Mutating a minibinder against a Rhodococcus DUF3263 protein

The site on this DUF3263 domain-containing protein from Rhodococcus posed a mixed chemical problem. Methionine, leucine and isoleucine lay on a largely helical surface among arginines and acidic residues, so a binder had to cover nonpolar side chains while accommodating the charges beside them. All structures and binding outcomes here were computed, not measured.

Target sequence: MSDERSRMMALAERWYRFGGGNPEDIMVEFGITEAVFFARLRQLLACSPELMSHPISQAIDDVAAGRLSAIGSGHSQGAQPIDRRPEAKSA

Starting binder, 74 residues: NNSNLPLSDQELLIMFEINHAIYEALDSASKEKIREAERIKERALEEASKTSDPKERKRILMKALKEVKKVLAS

Here is the predicted structure of the unmutated complex.
Amino acid sequence: MSDERSRMMALAERWYRFGGGNPEDIMVEFGITEAVFFARLRQLLACSPELMSHPISQAIDDVAAGRLSAIGSGHSQGAQPIDRRPEAKSA
Amino acid sequence: NNSNLPLSDQELLIMFEINHAIYEALDSASKEKIREAERIKERALEEASKTSDPKERKRILMKALKEVKKVLAS
Repeated sequence: MSDERSRMMALAERWYRFGGGNPEDIMVEFGITEAVFFARLRQLLACSPELMSHPISQAIDDVAAGRLSAIGSGHSQGAQPIDRRPEAKSA
Repeated sequence: NNSNLPLSDQELLIMFEINHAIYEALDSASKEKIREAERIKERALEEASKTSDPKERKRILMKALKEVKKVLAS
């Protein structure tokens, strides 16, 4: 009954420090691939300036971009899904 | 209980603070305290979903944030 947007943000917020979340957990909860999940997460954030003003949302977006970039290169599952905040001092 | 009301962006940000507090306590609070904090969070979401007034929903979630922090600090 919870809306999917809120559930996606909750998973992302819990796991962004650890690289964004396990593909199997994403499939179990949402029935979608990690590629679909992170793409929708980025779109969700891009459509909400209020959410994006929060440092956690910015970190979530950075992780999602990294996961999608790794997937987009065709076979980067060997990369660790670890958030390496290189000094995201954007606020 | 029906928790089908979507969270506003402001309400999501309060939930971020609740989840952050729980995360910060993962390696210092007992598993029982973590579980209690998670229950406070879920009860607050349920209670807020029964209220259509945005100010009341925000108040409920802010109260839950304070309770979560108190439980985790004890």

The binder met the target through its first helix and the preceding loop. Each mutant was made from the best binder so far, called the reference, and compared with it.

The computed result for Leu12Phe was weaker binding. Leu12, in the binder's first helix, had rested against target Ser6, Met9 and Leu51. The mutant could not be placed reliably, so a poor fit of the larger, rigid ring was only an inference.

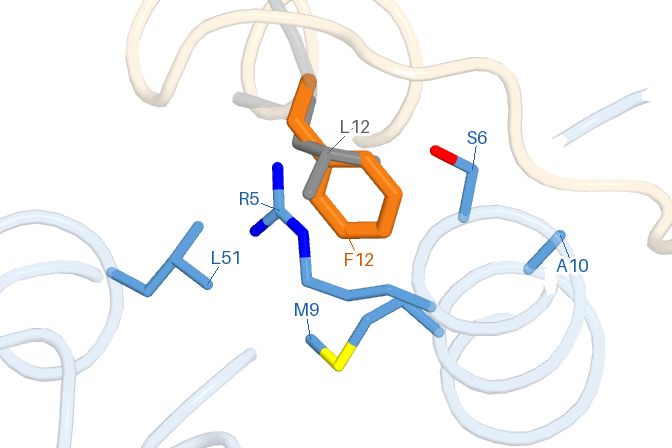
Leu12Phe laid onto the earlier pose, with the old side chain gray, the new one orange, and target Arg5, Ser6, Met9, Ala10 and Leu51 blue. In every panel, a dashed line is a polar contact in that particular model; only those that persist from model to model count as bonds in the text.

The predicted verdict on Leu13Met was that binding worsened. The leucine had lain against target Leu51 and His54, and no dependable pose emerged for the mutant. Methionine is also nonpolar, which suggested that leucine's branched shape mattered.

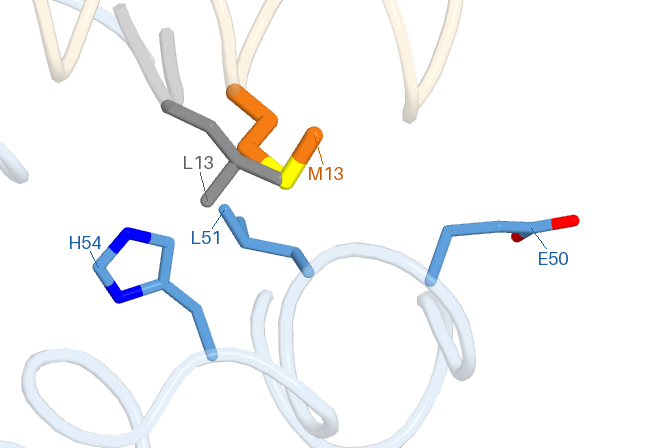
Leu13Met beside target Glu50, Leu51 and His54.

Introducing Phe16Leu and Leu26Arg gave tighter modelled binding. Binder Leu16 kept the ring's contacts with target Met9, Glu13, His54 and Ile56 but not Ser57, while position 26 had no consistent contact before or after. The pose shifted: among other changes, binder Leu13 reached target Glu50 and binder Asn19 lost its hydrogen bond to target Glu13. The smaller leucine may have let the helix settle differently, but neither mutation was tested alone. Both entered the reference.

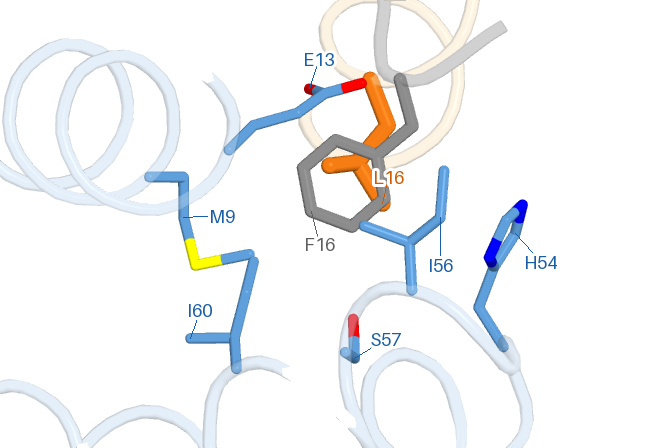
Phe16Leu among target Met9, Glu13, His54, Ile56, Ser57 and Ile60.

There was reason to expect much weaker binding from Leu13Lys with His20Ala. Binder Leu13 had touched target Glu50, Leu51 and His54, and binder His20 had shared a backbone hydrogen bond with target Glu13. The mutant had no trustworthy pose. Placing a charge in a packing position was a plausible cost, inseparable from the loss of the histidine.

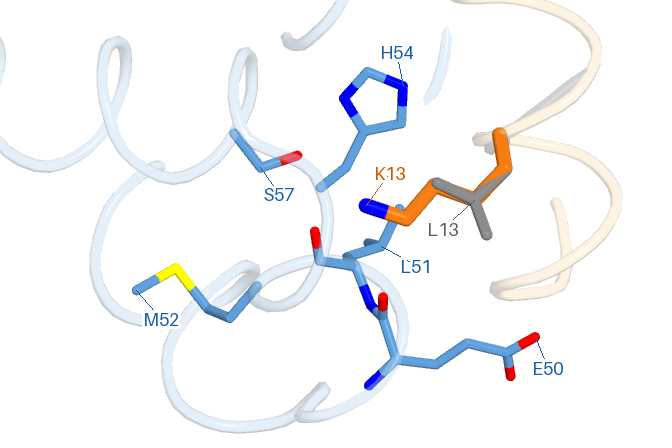
Leu13Lys laid onto the earlier pose, near target Glu50, Leu51 and His54.

Versus the reference, Asp27Pro was predicted to bind better, and it was kept. Neither residue at this loop position after the first helix held onto the target. Nearby, binder Tyr23 moved from target Arg17 to Glu13 and Arg14, and binder Glu24 gained a salt bridge with target Arg17. Proline restricts the backbone and may have repositioned the helix end.

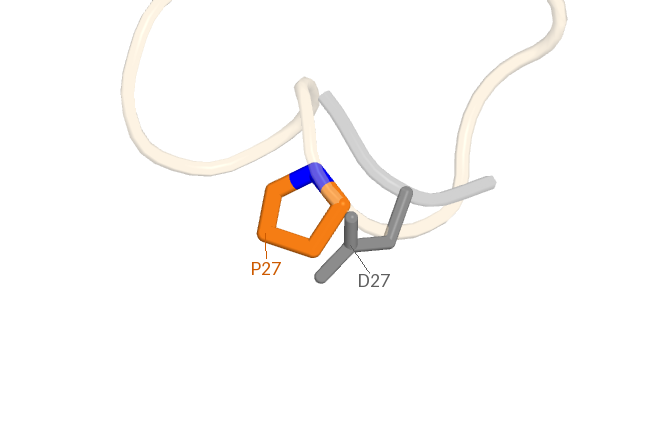
Asp27Pro, with no target residue close enough to draw.

Computation gave far weaker binding for Leu16Met with Tyr23Arg. The leucine had covered target Glu13, His54 and Ile56, and the tyrosine had leaned on target Glu13 and Arg14. A more flexible chain at 16 or a positive charge near target Arg14 could have hurt, but the mutant's placement was uncertain and the two effects could not be separated.

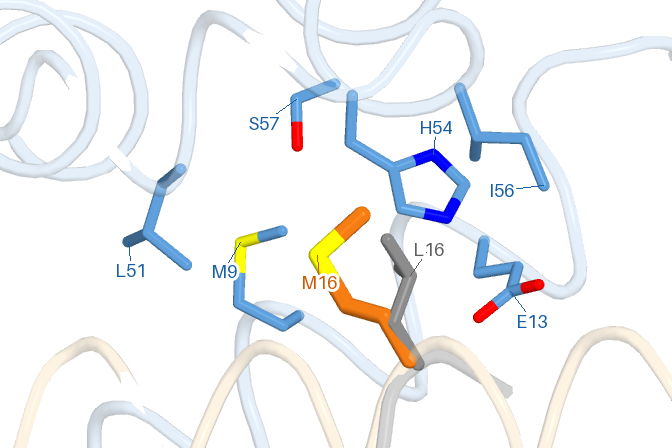
Leu16Met among target Met9, Glu13, His54 and Ile56.

For Glu67Arg, the modelled verdict was roughly steady binding, and the reference stood. This third-helix position made no lasting target contact with either charge.

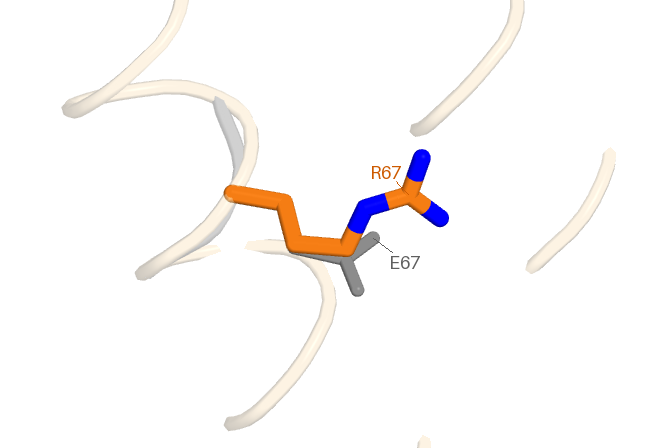
Glu67Arg, with the old binder laid onto the new pose and no target residue in drawing range.

With Leu12Asn introduced, predicted binding became far looser. The reference leucine sat against target Arg5, Ser6 and Leu51, whereas the mutant found no reliable placement. Asparagine is close to leucine in size but polar, so the position appeared to need a nonpolar surface as well as the right bulk.

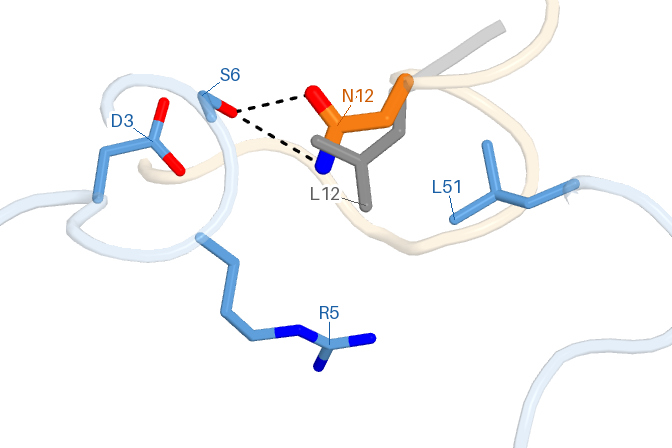
Leu12Asn beside target Asp3, Arg5, Ser6 and Leu51.

Tyr23Asn was expected to make binding stronger, and it became the reference. The asparagine kept the tyrosine's contact with target Arg14 and gave up target Glu13, while binder Asn19 gained contact with target Ala10. A small, neutral side chain may have let this part of the helix sit closer.

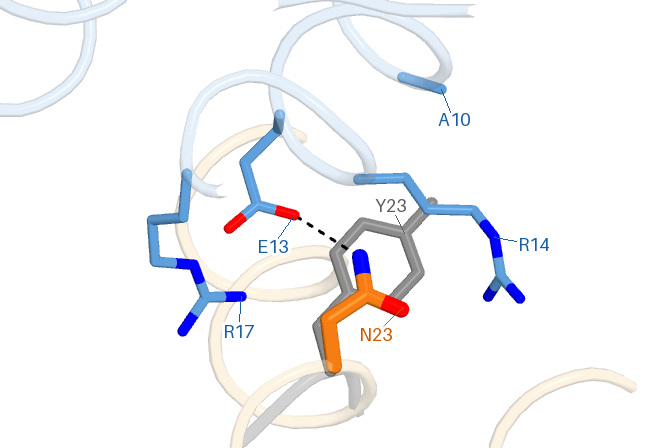
Tyr23Asn near target Ala10, Glu13, Arg14 and Arg17.

Against that reference, Glu24Gln bound about equally well in the model and was not adopted. The glutamate's salt bridge to target Arg17 dwindled to a glancing contact. The ion pair apparently added little, as is common where water competes for the charges.

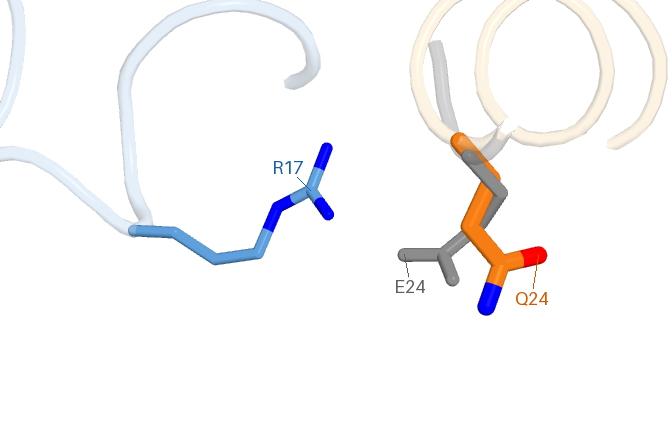
Glu24Gln beside target Arg17.

The calculation for Arg26Glu returned weaker binding. By now binder Arg26 lay against target Arg14 despite their like charges, and the glutamate only grazed that residue. Arginines can stack against each other, and such packing may have been worth more than an opposite charge that scarcely made contact.

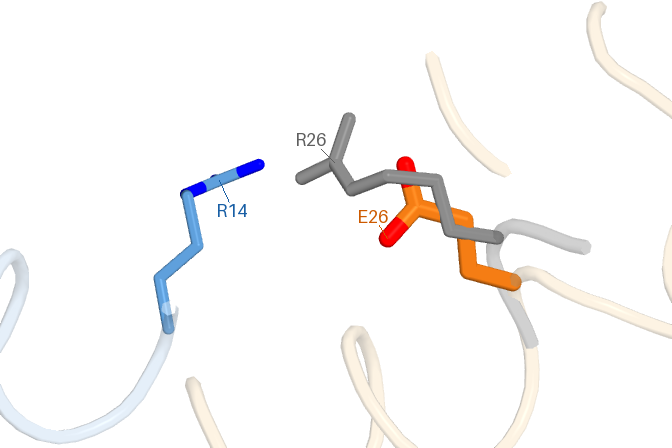
Arg26Glu beside target Arg14.

The predicted verdict on Glu17His with Leu45Phe was greatly worsened binding. Binder Glu17 had hydrogen-bonded to target His54; the histidine instead pressed against target Leu51, His54 and Ile56 and hydrogen-bonded to Ser57. In the second helix, position 45 lost a faint touch on target Ser6. The pose shifted, breaking hydrogen bonds from binder Leu7 to target Asp3 and from binder Asp9 to target Ser48. The new contacts seemed not to repay these losses.

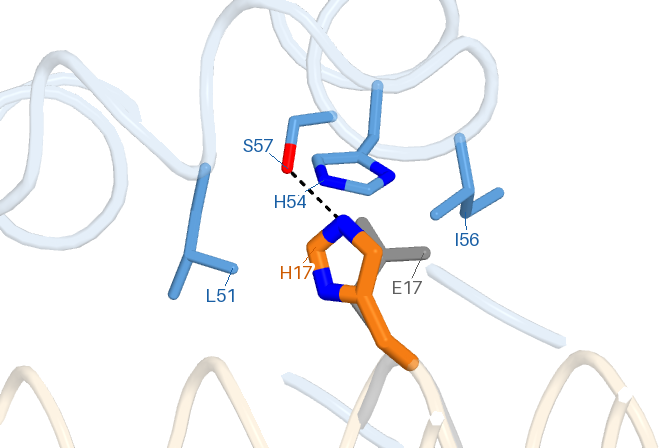
Glu17His, with the old binder laid onto the new pose, near target Leu51, His54, Ile56 and Ser57.

Introducing Leu7Phe and Glu17Arg loosened the modelled binding. In the binder's loop, Leu7 had made backbone hydrogen bonds with target Asp3 and Arg5, while phenylalanine simply rested on target Ser6. The new arginine only brushed target His54, where glutamate had made a hydrogen bond. Either loss could have accounted for the result.

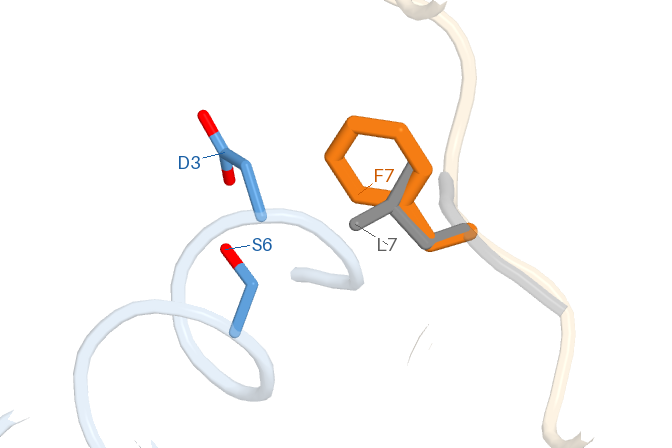
Leu7Phe beside target Asp3 and Ser6.

There was reason to expect that Leu12Glu made binding much weaker. The glutamate still touched target Ser6 and Leu51, and exchanged Arg5 for Met9, but brought its negative charge close to target Asp3. Binder Asp9 also lost its hydrogen bond to target Ser48. Repulsion and the cost of partly burying a carboxylate were likely causes, consistent with the earlier response to asparagine.

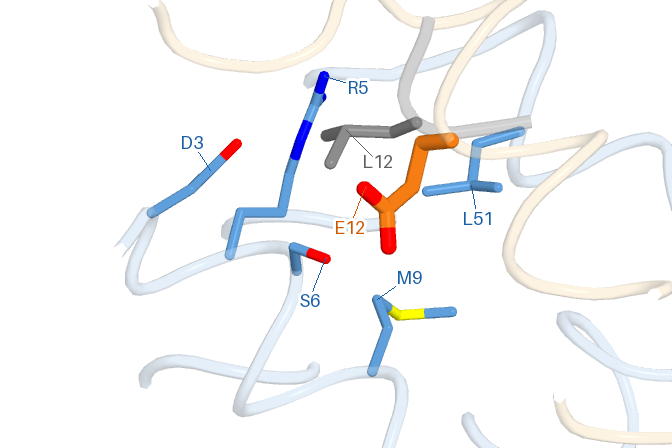
Leu12Glu among target Asp3, Arg5, Ser6, Met9 and Leu51.

Compared with the reference, Ser3Pro with Glu42Asp was computed to bind better, and both were carried forward. Neither position, in the opening loop and second helix respectively, had a persistent target contact before or after. The contacts did not explain the gain.

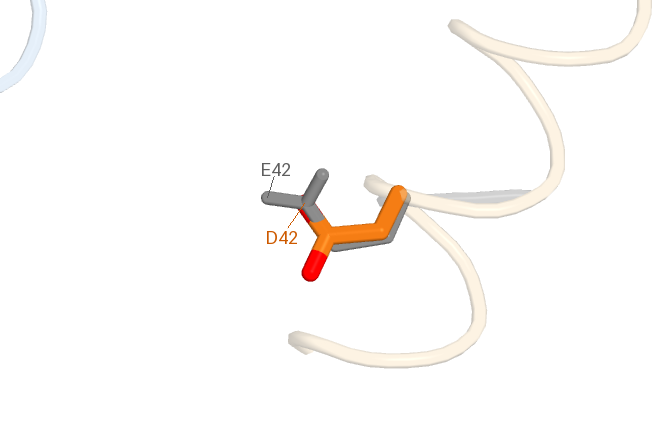
Glu42Asp, with no target residue near enough to show.

Computed for Glu17His alone, binding was far weaker. The hydrogen bond to target His54 again gave way to packing against target Leu51, His54 and Ile56 and a hydrogen bond to Ser57. The pose again moved, and binder Leu7 and Asp9 lost their hydrogen bonds to target Asp3 and Ser48. The histidine thus sufficed without Leu45Phe, probably by drawing the helix out of position.

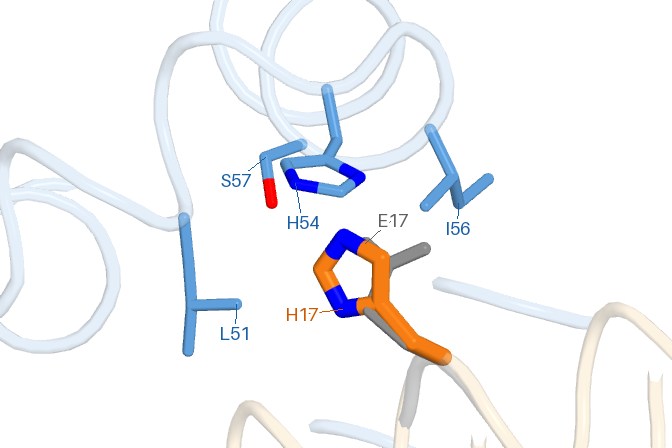
Glu17His beside target Leu51, His54, Ile56 and Ser57, with the old binder laid onto the new pose.

The modelled verdict on Gln10Lys was worsened binding. This first-helix glutamine had only skimmed target Glu50 in the reference, and the lysine lay against it. A closer contact between opposite charges offered no explanation for the decline.

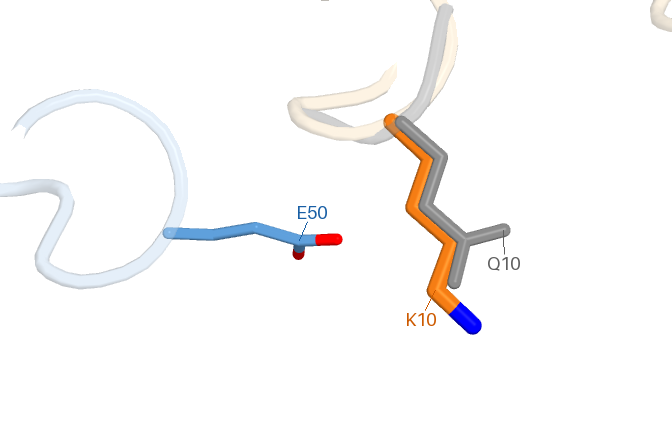
Gln10Lys near target Glu50, with the old binder laid onto the new pose.

Introducing Ser28Thr left predicted binding about steady, and the reference was retained. Neither side chain at this loop position engaged the target consistently.

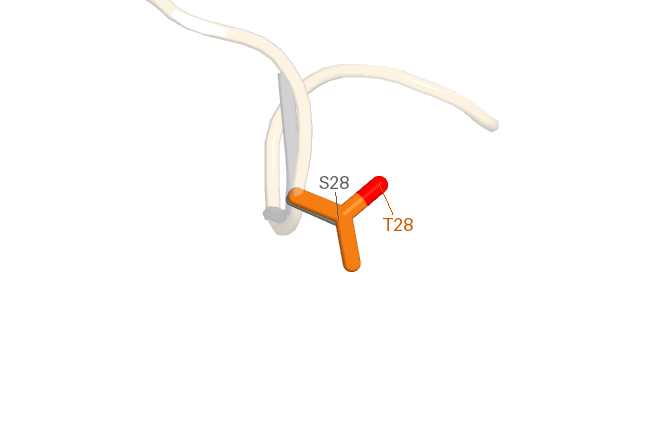
Ser28Thr, with the old binder laid onto the new pose and no target residue close enough to draw.

The best design carried Ser3Pro, Phe16Leu, Tyr23Asn, Leu26Arg, Asp27Pro and Glu42Asp. It was predicted to bind far better than the start, with a confidently modelled interface.

Final binder: NNPNLPLSDQELLIMLEINHAINEARPSASKEKIREAERIKDRALEEASKTSDPKERKRILMKALKEVKKVLAS

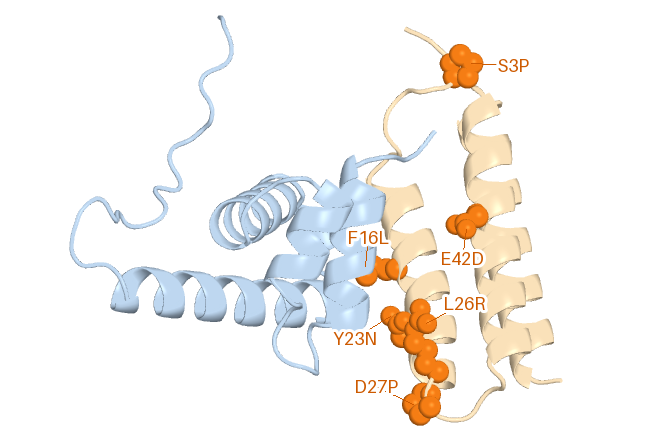
The final complex, with the target pale blue, the binder pale orange, and side chains that differ from the start as orange spheres.

The predictions favored a leucine face on the binder's first helix: Leu12 against target Arg5, Ser6 and Leu51; Leu13 against target Glu50, Leu51 and His54; and Leu16 against target Met9, Glu13, His54 and Ile56. Aromatic, polar and acidic replacements were disfavored at 12, as was even methionine at 13. Support for leucine at 16 came only from paired mutations.

Around that face, the favored pose kept backbone hydrogen bonds from binder Leu7 to target Asp3 and Arg5, a salt bridge and hydrogen bond from binder Asp9 to target Arg5 and Ser48, and a hydrogen bond from binder Glu17 to target His54. Near target Arg14, the models preferred a small amide at binder position 23 and arginine over glutamate at 26, followed by proline in the loop at 27, while the charge at 24 was dispensable. They argued against histidine at 17, whose added contacts came with a displaced pose, and against choosing residues by opposite charge alone, as lysine at 10 and glutamate at 26 both lowered predicted binding.